# Shaping a minibinder against elongation factor 1-beta

The target was elongation factor 1-beta from Methanothrix, or possibly one domain of it. The binder was a helical miniprotein of 88 residues.

Target sequence: MGDAAVRMKVMPESTDVDLEKLAEDIRKAVPSFARMHAIEQKPIAFGLKALIVVTIMDDKGGRSPDEIEEAVRKLPGVESVEVEEVGLI

Starting binder: DDDELDELLSEDNLENLPRRVVKDVLDNPGGGDDDVRDVLRREMRLMVRAMRDALKRLGESPEEIDRFVNRFRRAFEDAVREFVRRNQ

Predicted starting complex, target first:
């Protein structure tokens, strides 16, 4: 198999960030060499939630998970993006 | 209301949650270039702001909010020191 799953934790700037809108912005920002697999909300504390984003990319296509991470990090309302796991599928 | 306030100020939220967050970040350093200490500081700041906003919404005085936030921050900092020490 030549695909990798890239799981990222996206922290919003505050509880005021509209997480549904941010999720849609993330879906649009994923570069064309990758495809959206899932976005889920994960409660953190005190009403703050992270978005857990999983994308699929070709692990041998010469592209890097860093490109996906950076595209998401640039979106309005994002405080941080951390790649938690890259797994071959 | 008193049940929501009791939950926010529970030992789980003030003491155990900081330990879980610190452990989660340290166990999942990720592929990013950020210093783990900067990641942890950023996450603490976000949680403290969310905590202040929730307590304000529930009618707590600024003085009591500061007391609870300081307790949470101390627990977080203690957890960071403990986990960093163990991993040296």

The site spanned the target's strands and neighboring loops, mixing hydrophobic side chains (Met11, Ile44, Ala45, Phe46, Leu48) with charged ones (Lys9, Glu13, Glu79, Glu82, Glu84).

All structures and binding outcomes here were computed, not measured. At each step, a script mutated the best design so far, called the parent. Residues belong to the binder unless marked as the target's.

## Step 1: L17G + G30L + A54P

This variant ranked far below the starting design and had no reliable bound structure. In the parent, Leu17 in helix 2 rested on target Ala45, while loop residue Gly30 and helix 3 residue Ala54 grazed target Val83 and Phe46, respectively. Glycine removes a packing side chain and proline disrupts helices, so either could have contributed.

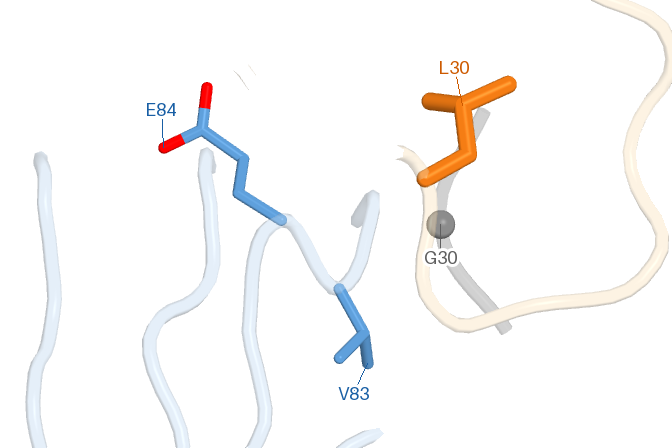
G30L near target Val83 and Glu84, with the old side chain in gray, the new in orange and target residues in blue. Here and below, any dashes link polar atoms that lie close in one sampled model; the text goes by what most predictions agree on, which may be fewer bonds.

## Step 2: R42M + L46G + M51S

Predicted binding was much weaker, with no convincing placement on the target. All three positions lay in helix 3. Arg42 had formed a salt bridge with target Glu82, Leu46 had nestled against target Met11, Glu13 and Glu79, and Met51 had met target Phe46. Losing a charge pair and hydrophobic bulk together probably cost too much.

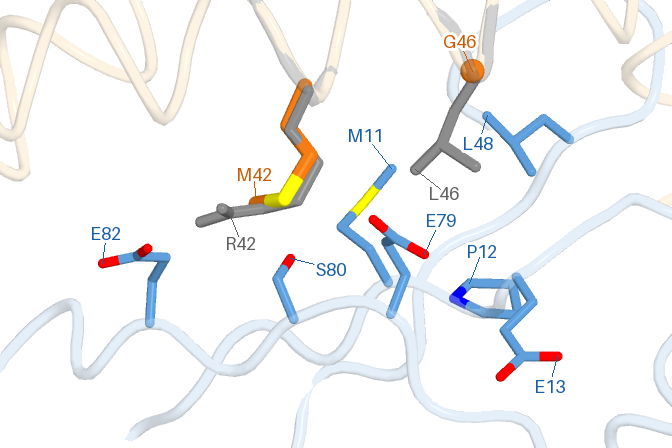
L46G and R42M on the parent's pose, near target Met11, Glu13, Glu79 and Glu82.

## Step 3: R42H + E43A + M51I

The combination was computed to be highly unfavorable, leaving the binding mode uncertain. Arg42 and Glu43 had paired with target Glu82 and Lys9, and neither mostly neutral histidine nor alanine would be expected to preserve those salt bridges. Isoleucine also changed the shape facing target Phe46.

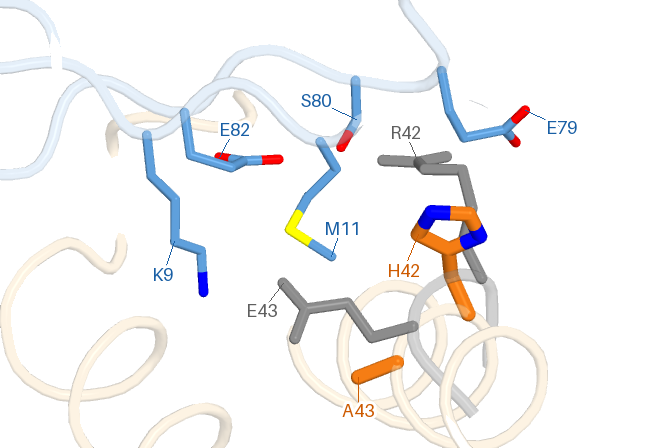
R42H and E43A on the parent's pose, near target Lys9 and Glu82.

## Step 4: G32H + L46K + F72S

These mutations were predicted to be severely damaging, and no dependable complex emerged. Loop residue Gly32 had made no lasting contact. Lysine at 46 might seem suited to the target's nearby glutamates, but it also brought charge toward target Met11. Serine removed the helix 4 ring that had met target Phe46.

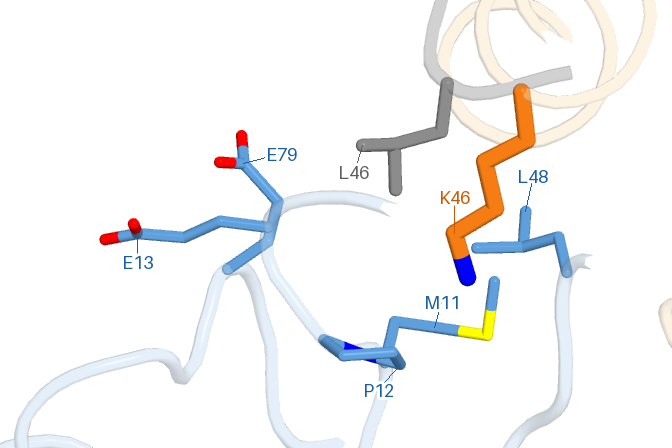
L46K on the parent's pose, near target Met11, Glu13 and Glu79.

## Step 5: P29L + R45Y + F72Y

The design ranked lower. Unlike Phe72, Tyr72 did not hold contact with target Phe46, perhaps because its hydroxyl suited the greasy surroundings poorly. Position 29 stayed disengaged, and Tyr45 merely brushed target Glu79, as arginine had. Elsewhere, Asn13 left target Phe46, and Gly31 lost its backbone hydrogen bond to target Val83.

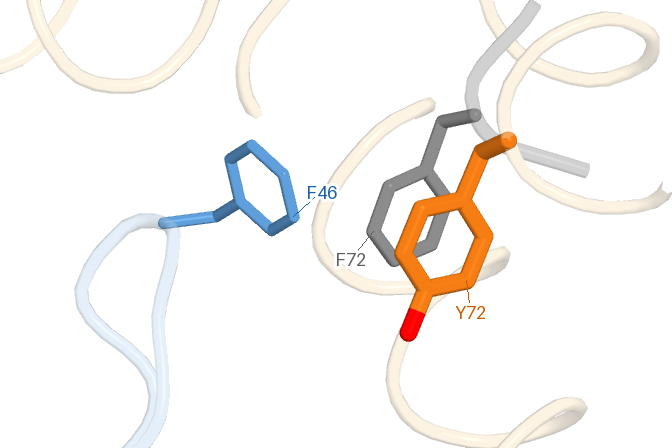
F72Y beside target Phe46.

## Step 6: L17R + A54K + F72W

Predicted binding weakened sharply, with no trustworthy pose. Leu17, Ala54 and Phe72 had all bordered target Ala45 or Phe46. Two long, charged side chains and a larger ring may have been too polar or bulky for that patch.

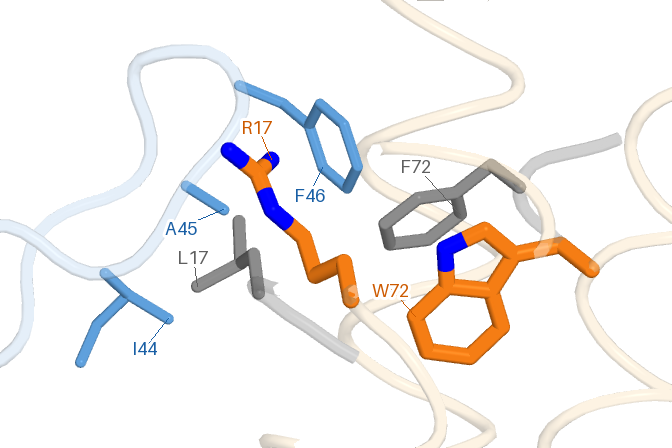
L17R and F72W near target Ile44, Ala45 and Phe46.

## Step 7: G32S + V39I + M47L

The set was predicted to be tolerated, ranking about level with the parent, which was retained. Ser32 and Ile39 only skimmed target Glu82. In helix 3, Met47 had covered target Ile44, Ala45 and Phe46, whereas Leu47 kept just Phe46. Gly31 lost its backbone hydrogen bond, but Asp24 no longer sat near the like-charged target Glu84, so gains and losses may have canceled.

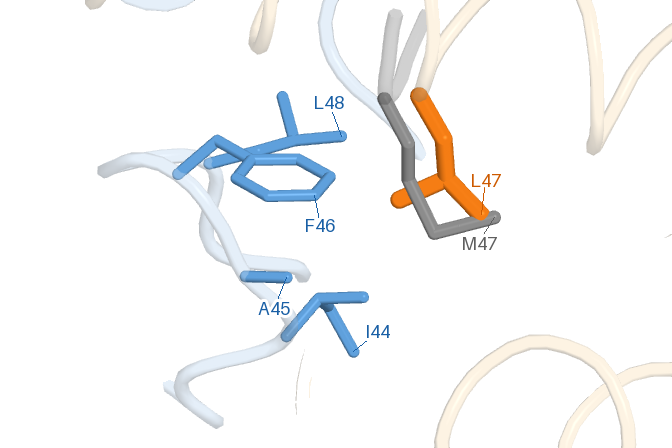
M47L near target Ile44, Ala45, Phe46 and Leu48.

## Step 8: L46M + M47R + A54V

This design ranked much worse and could not be placed reliably. Arginine put a charge where Met47 had lain against the target's hydrophobic Ile44, Ala45 and Phe46, a plausible liability. The milder changes at 46 and 54 could not be judged separately.

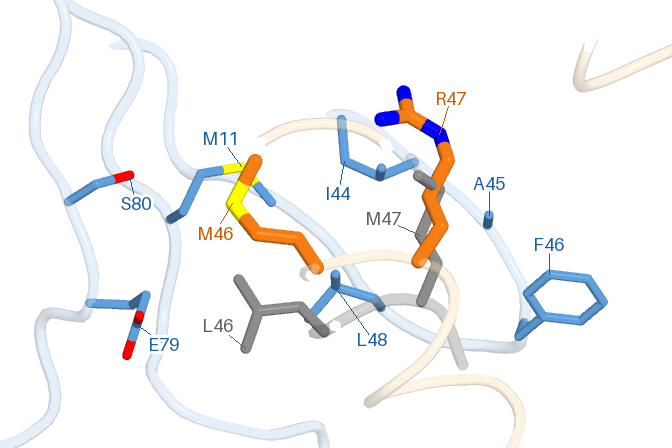
L46M and M47R near target Met11, Ile44, Phe46 and Glu79.

## Step 9: V39L + L46Q + F72E

The trio was computed to be strongly unfavorable, with no settled binding mode. Val39 had only grazed target Glu82. The likelier trouble was making Leu46 and Phe72 polar, which removed hydrophobic partners for target Met11 and Phe46.

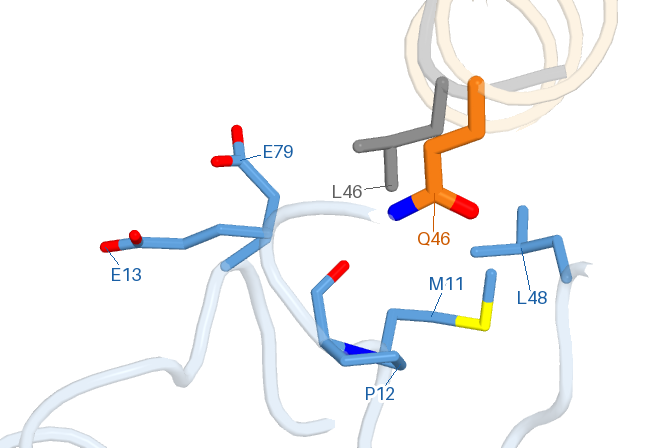
L46Q on the parent's pose, near target Met11, Glu13 and Glu79.

## Step 10: P29I + G30P + E43M

The variant ranked higher and became the parent. Pro29 had made no lasting contact, but Ile29 lay against target Glu82 and Glu84, whose carbon stems can support hydrophobic packing. Pro30 brushed target Val83, as glycine had. Met43 traded the salt bridge to target Lys9 for contact with target Met11.

Elsewhere, Gly31's backbone hydrogen bond and Met47's contact with target Ala45 disappeared, as did Asp34's close approach to the like-charged target Glu82. Added packing and reduced repulsion may have outweighed the losses.

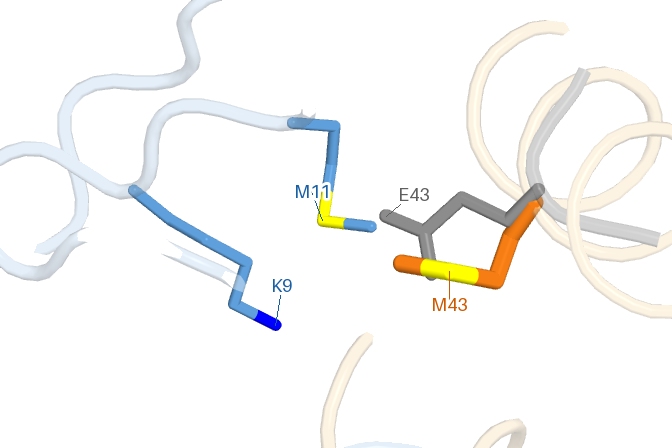
E43M beside target Lys9 and Met11.

## Step 11: I29V + M51F + F72W

Against the new parent, predicted binding was far weaker, and the bound structure was uncertain. Valine shortened the side chain lying on target Glu82 and Glu84. Enlarging both Met51 and Phe72 may also have crowded their shared partner, target Phe46.

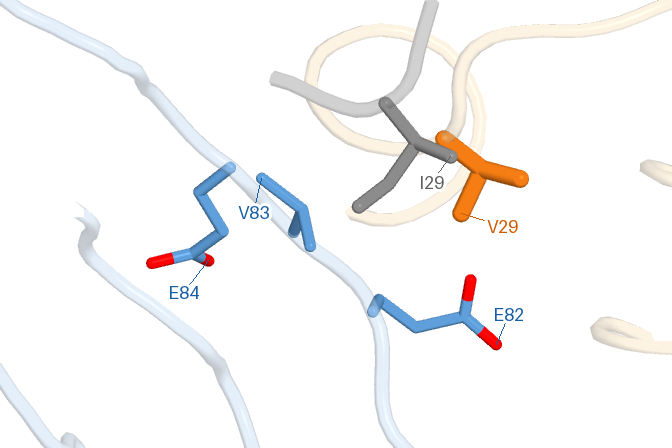
I29V near target Glu82, Val83 and Glu84.

## Step 12: N28I + L46Y + M51H

The result ranked far lower, without a credible complex. Asn28 in helix 2 had leaned on target Glu84, and isoleucine removed its polar amide. Rings with polar atoms replaced Leu46 and Met51, possibly fitting poorly against target Met11 and Phe46.

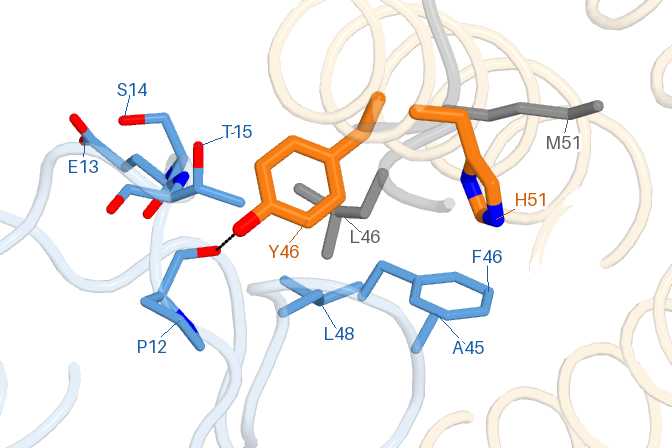
L46Y and M51H near target Glu13, Phe46 and Leu48.

## Step 13: L8M + D24P + L46V

This combination ranked worse. Met8 in helix 1 kept leucine's contact with target Phe46. Pro24 gave up the salt bridge to target Lys9 and may have strained helix 2. The shorter Val46 retained target Glu13 and Glu79 but exchanged target Met11 for Leu48. Val25 newly reached target Glu82, apparently without making up the difference.

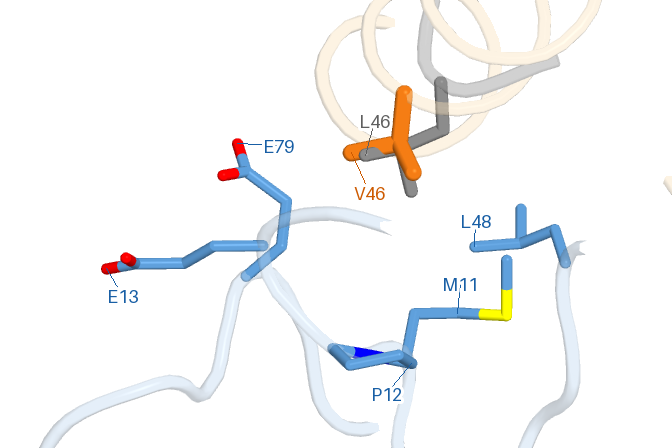
L46V near target Met11, Glu13, Leu48 and Glu79.

## Step 14: N13A + N28R + M51L

Together these were predicted to be very damaging, yielding no reliable pose. Asn13 in helix 2 and Met51 had both touched target Phe46. Arginine at 28 could in principle pair with target Glu84, but its length and charge may have been awkward near target Arg7, Lys9 and Lys42.

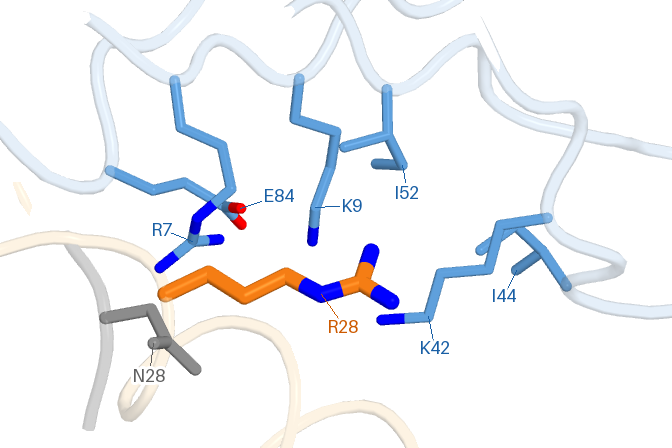
N28R on the parent's pose, near target Arg7, Lys9, Lys42 and Glu84.

## Step 15: L17Q + D24E + L46F

Predicted binding fell steeply, and the binder's placement was unresolved. Glutamine made a contact with target Ala45 and Phe46 polar. Glutamate lengthened the acid between target Lys9 and Glu84, while phenylalanine added bulk beside target Met11. Any of these might have upset the fit.

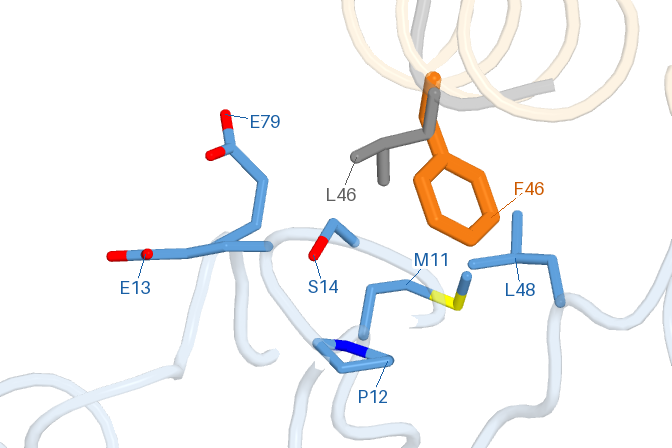
L46F on the parent's pose, near target Met11, Glu13 and Glu79.

## Step 16: I29V + M43F + L46Y

The variant ranked much worse, with no dependable bound structure. Met43 and Leu46 had shared target Met11, and two large rings may not have fitted there. Valine again trimmed the loop side chain facing target Glu82 and Glu84.

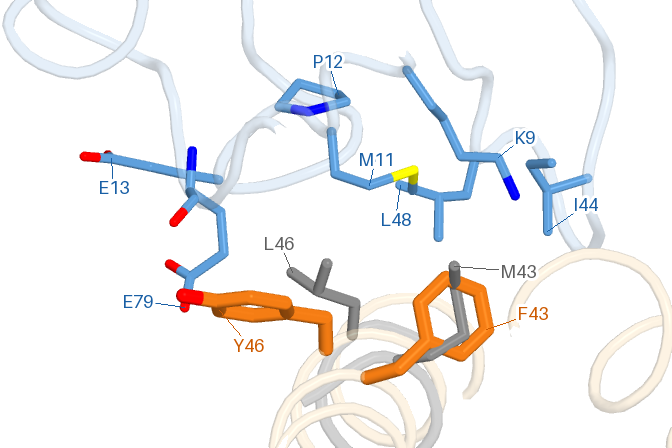
L46Y and M43F on the parent's pose, near target Lys9, Met11 and Glu13.

## Step 17: D24Y + L46K + D53E

These changes were computed to be highly unfavorable and left the complex ill-defined. Tyrosine removed the charge paired with target Lys9, and lysine replaced the leucine against target Met11. Asp53 in helix 3 had scarcely reached target Thr15, making it a less obvious cause.

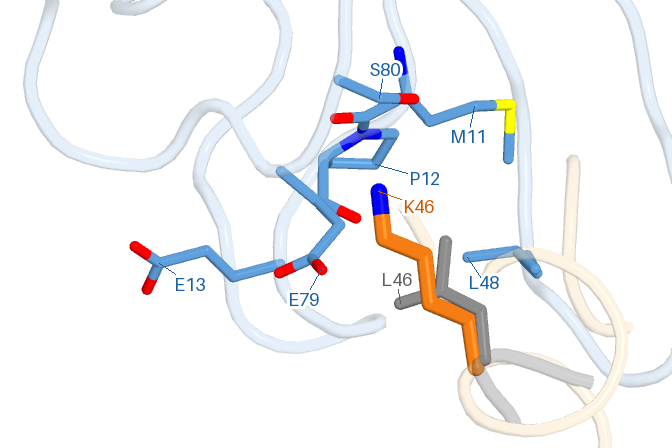
L46K on the parent's pose, near target Met11, Glu13 and Glu79.

## Step 18: M43H + M47L + M51L

Predicted binding was stronger, and this became the parent. His43 kept methionine's contact with target Met11 while also resting on target Lys9 and hydrogen bonding to it. Its compact, polar ring seemed suited to this mixed surface.

Met47 had been touching only target Ile44, whereas Leu47 also reached target Ala45, Phe46 and Leu48. Leu51 stayed on target Phe46. Both leucines had appeared in earlier variants that brought no gain, so their value may depend on the accompanying residues.

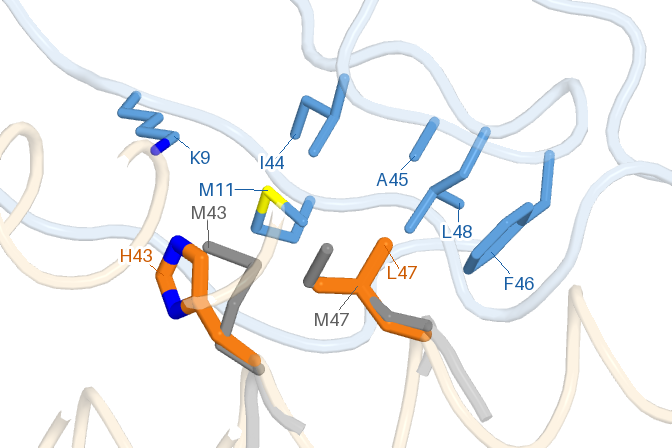
M47L and M43H near target Lys9, Met11, Ile44 and Phe46.

## Step 19: N13A + R49K + V84L

The set was predicted to be advantageous and was kept. Ala13 only grazed target Phe46, where asparagine had packed. In helix 3, Arg49 had hydrogen bonded to the backbone of target Glu13, while Lys49 just brushed target Ser14. Position 84 in helix 4 stayed out of steady contact. The contacts did not explain the gain.

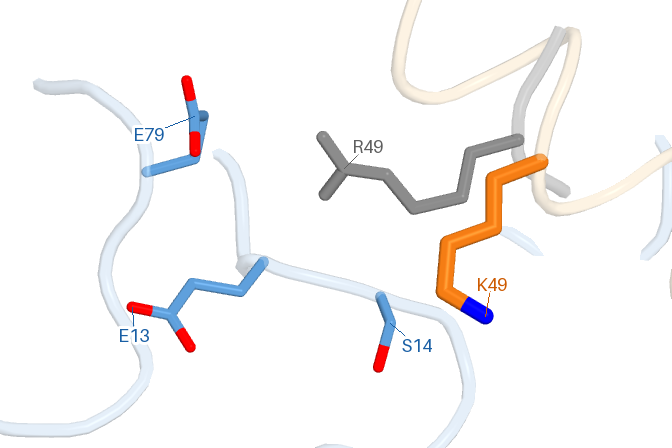
R49K near target Glu13, Ser14 and Glu79.

## The final design

The step 19 design was the best overall, ranking far above the start with a confidently predicted interface. It carried N13A + P29I + G30P + E43H + M47L + R49K + M51L + V84L.

Final binder: DDDELDELLSEDALENLPRRVVKDVLDNIPGGDDDVRDVLRRHMRLLVKALRDALKRLGESPEEIDRFVNRFRRAFEDAVREFLRRNQ

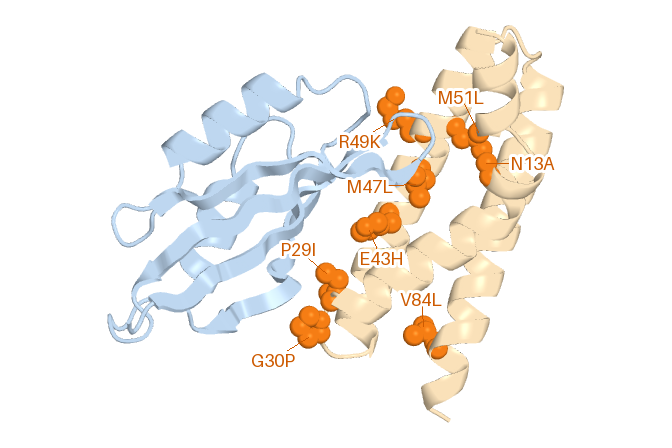
The final complex, with the target in pale blue, the binder in pale orange and side chains that differ from the start as orange spheres.

## What this target wants

The predictions favored hydrophobic cover for the target's Ile44, Ala45, Phe46 and Leu48, supplied collectively by Leu17, Leu47, Ala50, Leu51 and Phe72. They also favored Leu46 against target Met11, Glu13 and Glu79. Every variant that replaced Leu17, Leu46 or Phe72 ranked lower, although mutations always came in groups, so individual roles remain inferences.

Around that core, the favored design matched charges, pairing Arg42 with target Glu82 and Asp24 with target Lys9 and Lys42, though Asp24 remained near target Glu84. His43 offered both a hydrogen bond to target Lys9 and packing on target Met11. Ile29 and Val39 supplied aliphatic contact with target Glu82, and the small, polar Asn28 rested on target Glu84.

The predictions argued against charged or polar replacements at 17, 46, 47, 51 and 72, larger rings at 46, 51 and 72, shrinking Leu46, and proline within the contacting helices. Around target Met11 and Phe46, they favored closely fitting hydrophobic side chains over added bulk.